# Edits to an antibody Fv against a Bacillales HTH-type transcriptional regulator

Target, an HTH-type transcriptional regulator from Bacillales: MDEKRKEKEAELQEGDRSIEDSIADTMDIYGYTRSVGRIYALLYLHGEPMTLDDLRDELGMSKGSMSLGVRRLMDDKLIHRVFRKGERKDLYKAEEDYFKFFTSVFLRRWQREVSVNMEGIRQAQPQYEALIDDPDTPEDVREDAKRKLEKITGSLPYYDFLERIVAKTESGELFRMIFDEEKE

Starting Fv, numbered sequentially along each chain: VH: EVQLVESGGDLVKPGGSLKLSCAASGFSMSTYWMSWVRQTPDKRLEWVATISFLGSVIYYPDTVKGRFTISRDNAKNTLYLQMSSLKSEDTAMYYCTRLNNSAENYGLYMDYWGQGTSVTVSS VL: NIMMTQSPSSLAVSAGEKVTMNCKSSQSLLDYYYVPAYLAWYQQKPGQSPKLLIYWASTRYSGVPDRFTGSGSGTDFTLTISSVQTEDLAVYYCHQSLNNGSWTFGGGTKLEIK

The predicted pose of the binder on its target:
């Protein structure tokens, strides 16, 4: 009886390890450390809310590393705090809605990319324009400024494309375009 | 140094049309979202329209949707508001605004406002 | 639509007094990272257009005096003027930008100096 149970539990853990590794690898692709990815993977696969102590015991992480990892995941809305009556310790649960996951991971990254690059263009554009317009600018420096101004202004359609995806995702239109097909 | 100067406000009859312009100077519009906000005679502020830096994303409140069209010409550094089917409720001072945010926070705010142009819709 | 309610609608104080005015939204204005990124305060002096005072609930715009403090989070926001000056006579508006299709302003708080 105990021998058969142990065998089936080992088979289950082997499957769990395979999924946890896949999720951790996916989280690494998205720019999380593997330890942070393992926190998410454990909460996702476990399915029940867990305390920080529960997570530390399962993952063998330091208290400091666990707190930072949980905060990172909370900030990105990949896990959330749950309240259980009579429980004083905070409980955490993974976000299981894949479309909320998509929004949390990709939408915010695209918004950050647009904002960072718009700030860079805003700073560089008047500097290049001043060099182009100044009669004292050496001709090779002026031509280089023209080329670079053309490159940065030529990148605006790409950032506009990202803004369009963000808007369609926020309105729900993107998901309707994908899932509400009329097919013959 | 940053300036927004609205023009085109007038007295028009109900059902009429009007096109407002906003000339921007001291910055390039091509990297900023822009907006129109109006102030009604009772001093209430109402958002009217928002447009992304190349004009591909546009938002309107229901009160003006289908009647107003925001547009921009980045080569002229100019923002426009085409208004049609005007109602007495559209009577207001119309302000052009520049929108800003950052990589850390995506909440848009209006960092510069023009002086406004007055629109009166009256028979 | 997110309703923005400001209180009081008007108040009068003496120069040097502390002033507190409130803005309440019908929905949370926290961003994805739990930052109150979607609330701003605008000041409109008599005969002038509005000017940005505070953005992201508590960040002073460039050139805004330290006596202006924005605070609050979620649905409840406060603008405080620690020692009112005569040039602070204005109407103060809060504004939410949570959803780009549905921006709303509060009704304003008129500050008068006795």
């Amino acid at each position: 009886m105990d021998e058969k149970r142990k065998e089936k539990e080992a088979e289950l853990q082997e499957g769990d390890r395979s999924i946890e590794d896949s999720i951790a690898d996916t989280m690494d692709i998205y720019g999380y450390t593997r330890s942070v990815g393992r926190i998410y993977a454990l909460l996702y696969l476990h399915g029940e809310p867990m305390t920080l102590d529960d997570l530390r015991d399962e993952l063998g992480m330091s208290k400091g590393s666990m707190s930072l990892g949980v905060r990172r995941l909370m900030d990105d809305k990949l896990i959330h705090r749950v309240f259980r009556k009579g429980e004083r310790k905070d409980l955490y649960k993974a976000e299981e809605d894949y479309f909320k996951f998509f929004t949390s991971v990709f939408l915010r990254r695209w918004q950050r990319e647009v904002s960072v690059n718009m700030e860079g263009i805003r700073q560089a554009q008047p500097q290049y324009e001043a060099l182009i317009d100044d009669p004292d600018t050496p001709e090779d420096v002026r031509e280089d400024a023209k080329r670079k101004l053309e490159k940065i202004t030529g990148s605006l359609p790409y950032y506009d494309f990202l803004e369009r995806i963000v808007a369609k995702t926020e309105s729900g239109e993107l998901f309707r375009m994908i899932f509400d097909e009329e097919k013959e | 140094e940053v300036q927004l100067v609205e023009s085109g406000g007038d007295l028009v009859k109900p059902g009429g049309s009007l096109k407002l312009s906003c000339a921007a100077s001291g910055f390039s519009m091509s990297t900023y979202w822009m907006s129109w906000v109006r102030q009604t005679p009772d001093k209430r502020l109402e958002w009217v329209a928002t447009i992304s830096f190349l004009g591909s994303v546009i938002y309107y409140p229901d009160t003006v949707k289908g009647r107003f069209t925001i547009s921009r010409d980045n080569a002229k550094n100019t923002l426009y508001l085409q208004m049609s089917s005007l109602k007495s409720e559209d009577t207001a001072m119309y302000y052009c605004t520049r929108l800003n945010n950052s990589a850390e926070n995506y909440g848009l705010y209006m960092d510069y406002w023009g002086q406004g142009t007055s629109v009166t819709v009256s028979s | 639509n997110i309703m923005m309610t400001q209180s009081p609608s008007s108040l009068a104080v003496s120069a040097g007094e502390k002033v507190t005015m409130n803005c309440k939204s019908s929905q949370s204005l926290l961003d994805y990272y739990y930052v109150p990124a979607y609330l701003a305060w605008y000041q409109q002096k008599p005969g002038q257009s509005p000017k940005l005072l505070i953005y992201w609930a508590s960040t002073r715009y460039s050139g805004v005096p330290d006596r202006f403090t924005g605070s609050g989070s979620g649905t409840d926001f406060t603008l405080t003027i620690s020692s009112v000056q005569t040039e602070d006579l204005a109407v103060y508006y809060c504004h939410q930008s949570l959803n780009n299709g549905s921006w709303t302003f509060g009704g304003g708080t008129k500050l008068e100096i006795k």

All structures and binding changes are a model's predictions, not measurements.

Variant 1. VH Thr31Glu + Ser56Trp ranked far worse than the starting design, which remained the parent. In CDR-H1, Thr31 had rested against target Met118 and Ile121, while in CDR-H2, Ser56 had hydrogen-bonded to target Asp160. The variant could not be placed reliably. A charge beside nonpolar side chains, or a bulky ring replacing a small hydrogen-bond donor, may have been responsible.

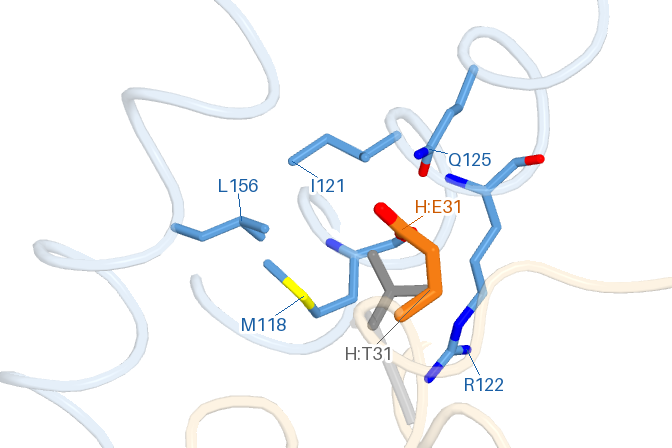
VH Thr31Glu overlaid on the parent's pose near target Met118, Ile121 and Arg122, with the old side chain gray, the new one orange and target residues blue. In every panel, a dashed line is a polar contact in that particular model; only those that persist from model to model count as bonds in the text.

Variant 2. VH Thr31Val + VL Tyr32Gly improved predicted binding and became the parent. Val31 kept the backbone hydrogen bond to target Arg122 and lay against Met118, Arg122 and Leu156, a largely nonpolar pocket that plausibly suited a methyl in place of a hydroxyl. In CDR-L1, Gly32 gave up the tyrosine's contacts with target Asp76 and Arg108. New hydrogen bonds linked VH Trp33 and Tyr106 to target Glu163, and VH Asn101 to target Arg122.

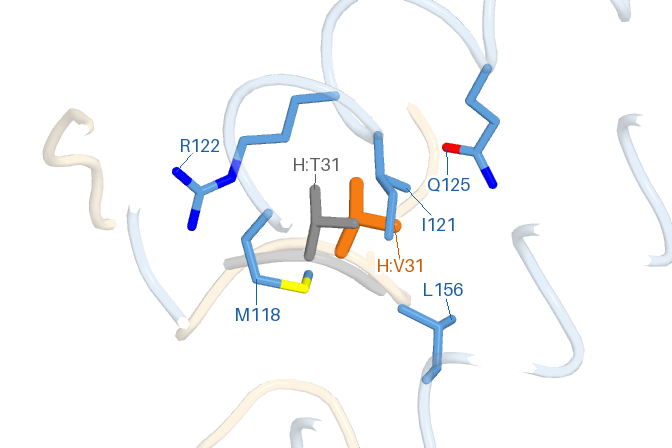
VH Thr31Val beside target Met118, Ile121, Arg122 and Leu156.

Variant 3. VH Val31Thr + VL Leu30Asp was predicted to be deleterious. The restored threonine lost contact with target Leu156, and the bonds from VH Asn101 and Tyr106 disappeared, as did the salt bridge between VL Asp31 and target Arg108. This supported valine at VH 31, although VL Asp30, despite making no persistent target contact, could have disturbed its own loop.

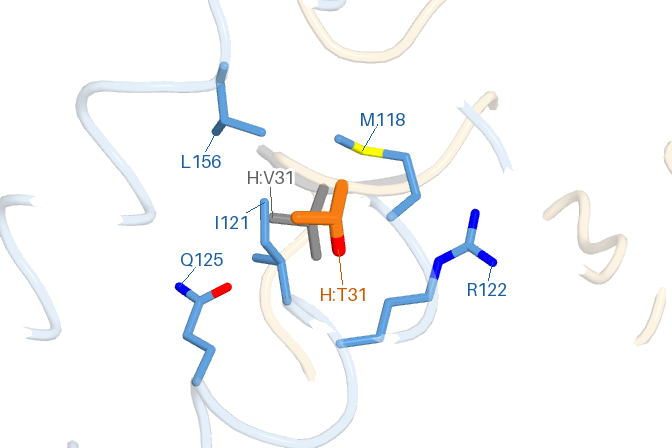
VH Val31Thr beside target Met118, Ile121, Arg122 and Leu156.

Variant 4. VH Asn101Trp + VL Gly32Gln ranked worse than the parent. In CDR-H3, Trp101 spread across target Ser115, Met118 and Arg122 and formed hydrogen bonds of its own, while VL Gln32 reached target Lys77. However, the bonds from VH Val31 to target Arg122 and VH Tyr106 to target Glu163 were lost, suggesting that added bulk displaced useful neighbors.

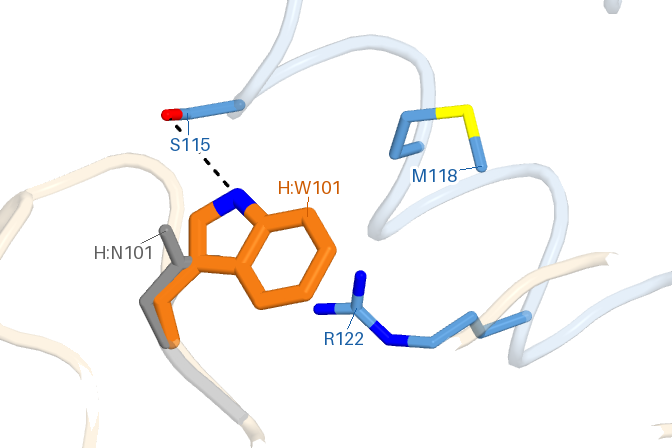
VH Asn101Trp with target Ser115, Met118 and Arg122.

Variant 5. With VH Ser28Thr + Phe53His, predicted binding was sharply reduced. Phe53 in CDR-H2 had spanned target Met118, Leu156, Tyr159, Asp160 and Glu163. His53 retained packing with only the first two and hydrogen-bonded to Glu163, which lost its bond with VH Tyr106. Thr28 added a bond to target Glu129, but polar gains apparently could not replace the broad hydrophobic ring.

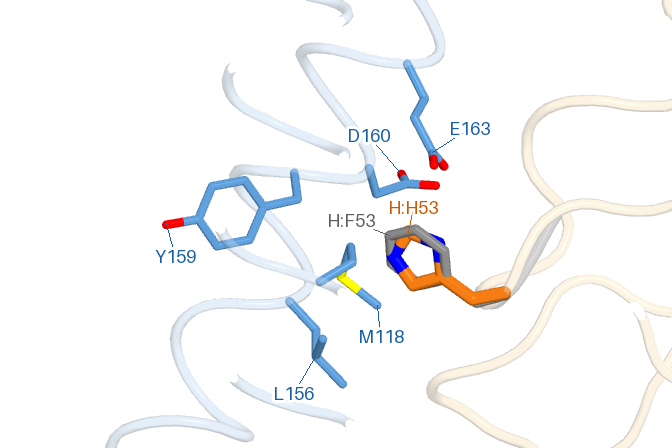
VH Phe53His among target Met118, Leu156, Tyr159, Asp160 and Glu163.

Variant 6. VL Val35Gly + Pro36Ser was predicted to be beneficial, and both edits were carried forward. Neither CDR-L1 position contacted the target consistently before or after. Neighboring VL Tyr34, however, gained a hydrogen bond to target Gln111 and contact with Arg112, perhaps because a more flexible loop let it settle. The gain came despite VH Glu104 approaching the like-charged target Glu119.

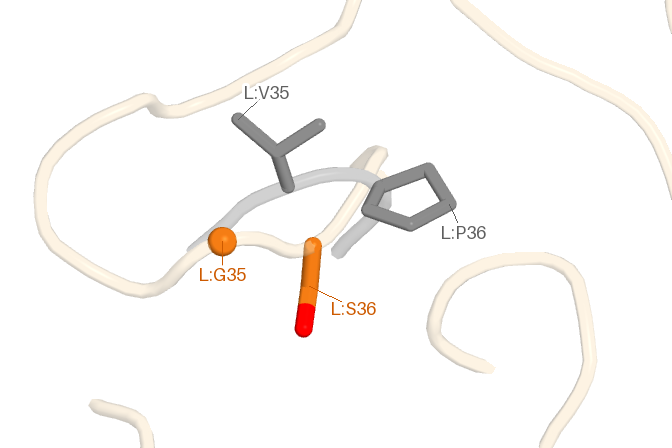
VL Val35Gly + Pro36Ser, with no target residue near enough to be drawn.

Variant 7. VH Val31Glu + Asn100Trp + VL Asp31Ala was much less likely to bind, by the model, and yielded no dependable pose. The edits put a charge at the hydrophobic VH 31 site, replaced a side chain hydrogen-bonded to target Arg122, and removed the carboxylate paired with target Arg108. Their costs were inseparable, although both variants with VH Glu31 had now fared badly.

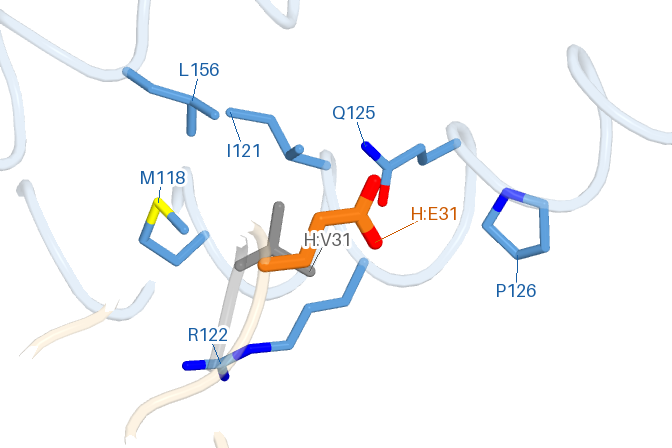
VH Val31Glu overlaid on the parent's pose near target Met118, Arg122 and Leu156.

Variant 8. VH Leu54Asp + Tyr106Phe + VL Tyr33Gln ranked far below the parent. Leu54 had touched target Leu156 and Asp160, so aspartate there risked charge repulsion. Phe106 lacked the hydroxyl for bonding to target Glu163, and Gln33 lacked the ring that had lain against target Asp76, Arg108 and Arg112. With no trustworthy complex modelled, these explanations remained tentative.

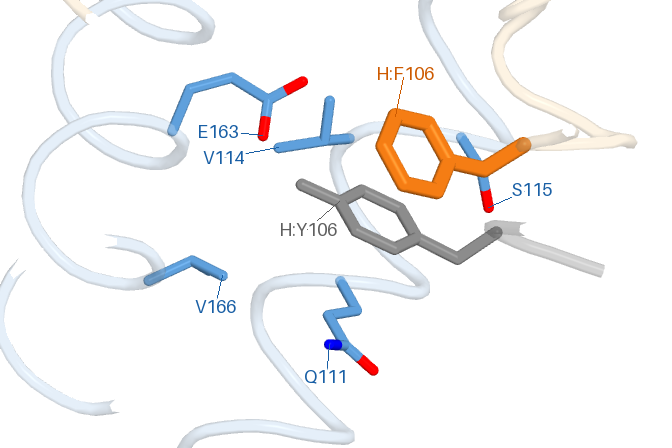
VH Tyr106Phe overlaid on the parent's pose near target Gln111, Val114, Glu163 and Val166.

Variant 9. VH Ser52Asn + Ser102Thr left predicted binding essentially unchanged, and the parent was retained. Ser52 had only grazed target Asp160, whereas Asn52 hydrogen-bonded to both Asp160 and Glu163. Meanwhile, VH Tyr106 lost its hold on Glu163, and Thr102 lacked the serine's backbone bond to target Ser115. Gains and losses may have cancelled.

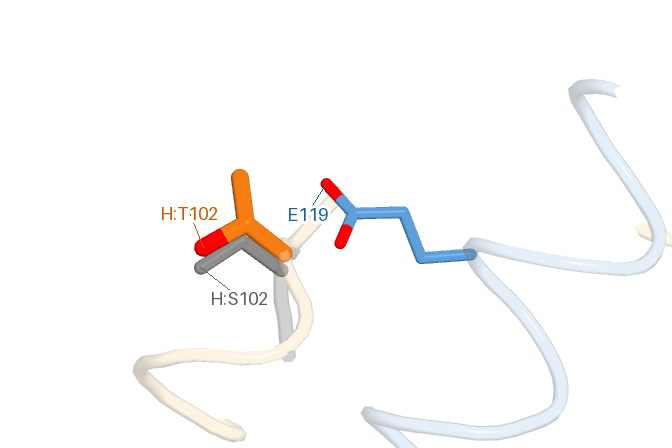
VH Ser102Thr near target Glu119.

Variant 10. Predicted binding was reduced by VH Phe53Val + VL Gly32Tyr. Valine, though hydrophobic, only brushed target Met118 and Asp160, suggesting that this site needed size as well as nonpolar character. The restored VL Tyr32 met target Lys77 instead of its original partners, and VL Tyr33 and Tyr34 both lost contact with target Arg112.

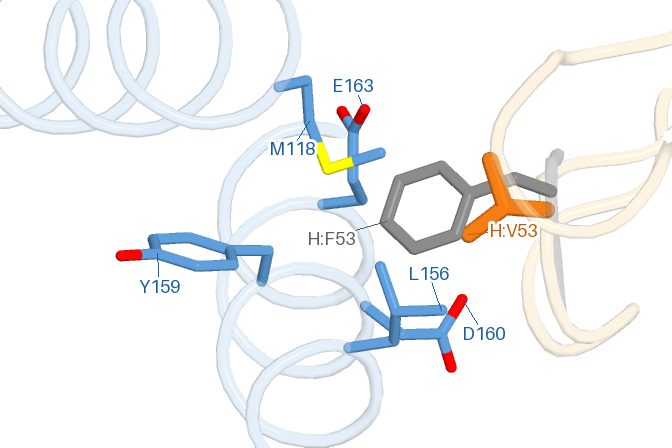
VH Phe53Val among target Met118, Leu156, Tyr159, Asp160 and Glu163.

Variant 11. VH Leu54Ile + VL Tyr33Ala was predicted to be strongly deleterious. Ala33 still touched target Arg108 and made a backbone bond with Asp75, but no longer covered Asp76 or Arg112. Ile54 shifted from target Leu156 to Pro157, and adjacent VH Phe53 lost Leu156 and Glu163. Either the missing tyrosine ring or the altered branching in CDR-H2 could have loosened the fit.

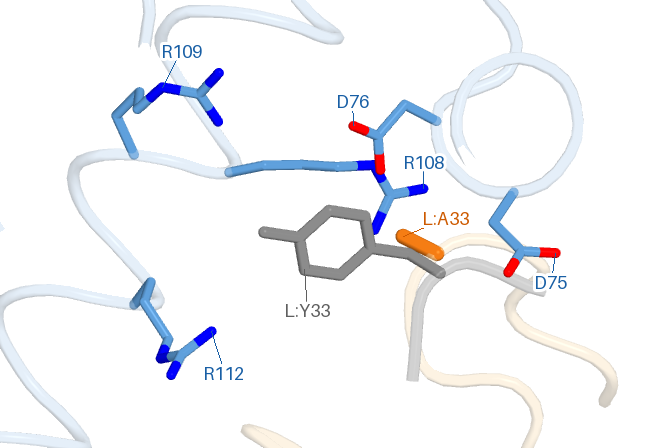
VL Tyr33Ala with target Asp75, Asp76, Arg108 and Arg112.

Variant 12. VH Phe53Thr + Tyr106Leu ranked far worse. Thr53 scarcely reached target Met118. Leu106 kept target Gln111 but lost Val114, Val166 and Glu163, including the hydrogen bond to the last. Some VL contacts with target Gln111 and Arg112 also disappeared. The two aromatic rings had probably filled space that these shorter side chains could not.

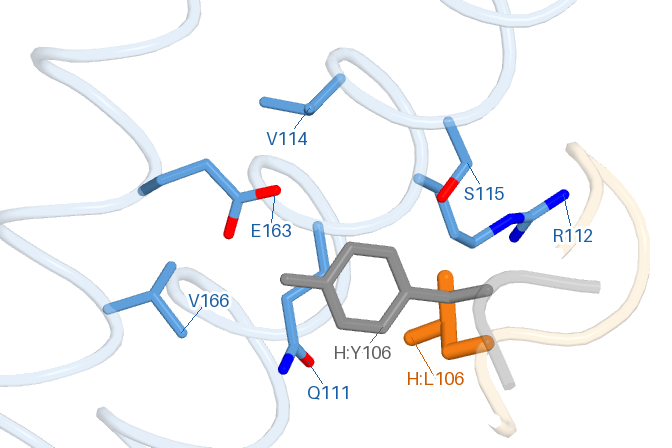
VH Tyr106Leu with target Gln111, Val114, Glu163 and Val166.

Variant 13. VH Tyr32Asp + Asn100Asp greatly reduced predicted binding and left the pose uncertain. In the parent, Tyr32 had lain against target Arg122 and Asn100 had hydrogen-bonded to it. Although carboxylates can pair with arginine, losing the ring or crowding two negative charges together may have outweighed that attraction.

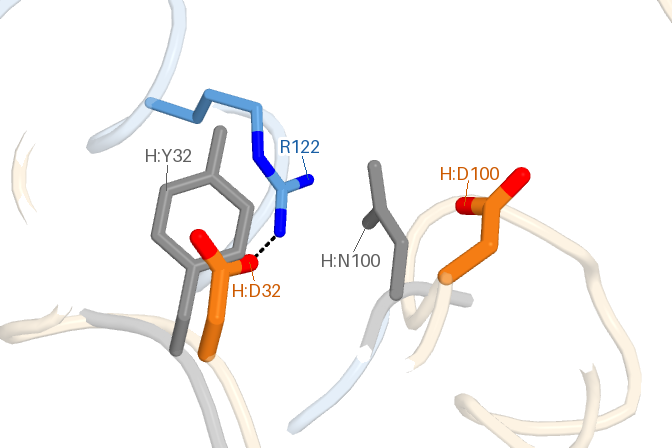
VH Tyr32Asp + Asn100Asp beside target Arg122.

Variant 14. VH Ser102Thr + VL Leu30Tyr + Thr59Asn ranked better and became the parent. This time Thr102 preserved the backbone bond to target Ser115, and VH Ala103 added another. Neither VL Tyr30 nor Asn59, the latter in CDR-L2, engaged the target consistently, so the contacts did not explain their role. Since Thr102 also appeared in neutral variant 9, it could not be credited alone.

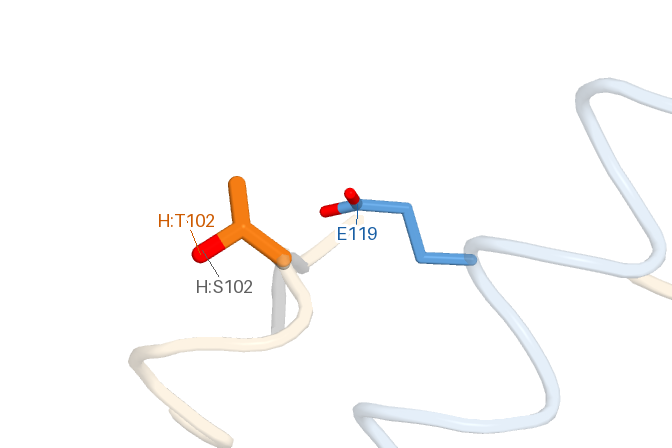
VH Ser102Thr near target Glu119.

Variant 15. VH Tyr32His + Thr102Glu was far less likely to bind, by the model. His32 made only marginal contact with target Arg122, and the bonds from VH Val31 and Asn100 to that arginine were lost. Glu102 gave up the backbone bond to target Ser115 and lay near Glu119, where repulsion was plausible.

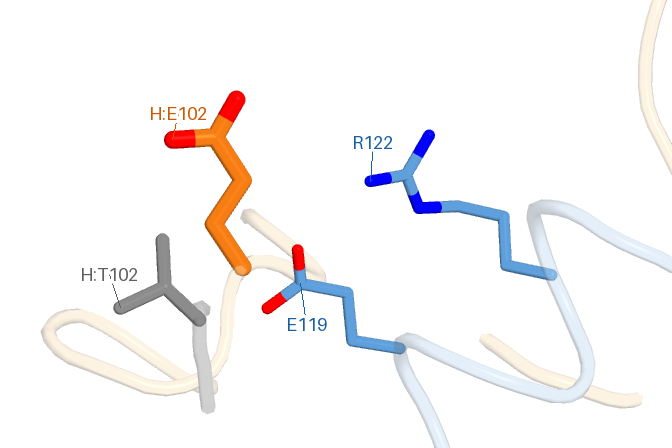
VH Thr102Glu near target Glu119 and Arg122.

Variant 14 was the best design overall, ranking far better than the start with a confidently predicted interface. It carried VH Thr31Val + Ser102Thr and VL Leu30Tyr + Tyr32Gly + Val35Gly + Pro36Ser + Thr59Asn.

Final Fv: VH: EVQLVESGGDLVKPGGSLKLSCAASGFSMSVYWMSWVRQTPDKRLEWVATISFLGSVIYYPDTVKGRFTISRDNAKNTLYLQMSSLKSEDTAMYYCTRLNNTAENYGLYMDYWGQGTSVTVSS VL: NIMMTQSPSSLAVSAGEKVTMNCKSSQSLYDGYYGSAYLAWYQQKPGQSPKLLIYWASNRYSGVPDRFTGSGSGTDFTLTISSVQTEDLAVYYCHQSLNNGSWTFGGGTKLEIK

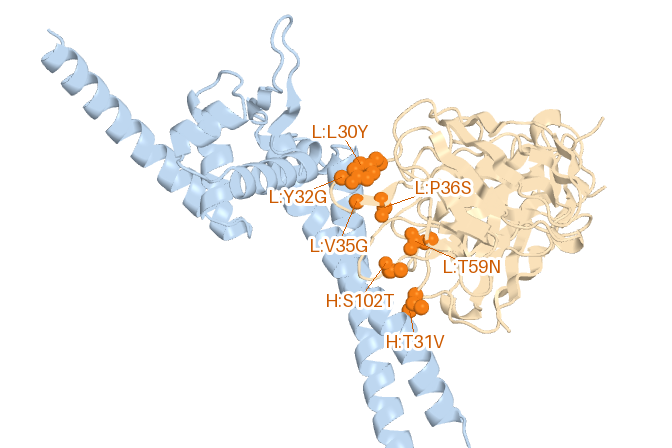
The final complex, with the target pale blue, the Fv pale orange and side chains differing from the start as orange spheres.

Because edits were always combined, the preferences of this helical target site were inferred from patterns. The predictions favored hydrophobic coverage of the surface around target Met118 and Leu156, with valine at VH 31, a large phenylalanine ring at VH 53 and leucine at VH 54. Target Arg122 was best served by VH Tyr32 and the neutral amides of Asn100 and Asn101. Target Asp160 and Glu163 took hydrogen bonds from VH Ser56, Trp33 and Tyr106, while a small residue at VH 102 accompanied backbone bonding to target Ser115.

In VL, the predictions favored Asp31 paired with target Arg108, and Tyr33 and Tyr34 against target Arg112, flanked by small residues at VL 32, 35 and 36. They disfavored variants that shrank the contacting aromatics, put tryptophan at VH 56, 100 or 101, or introduced acidic side chains at VH 31, 32, 54, 100 or 102, even beside target Arg122.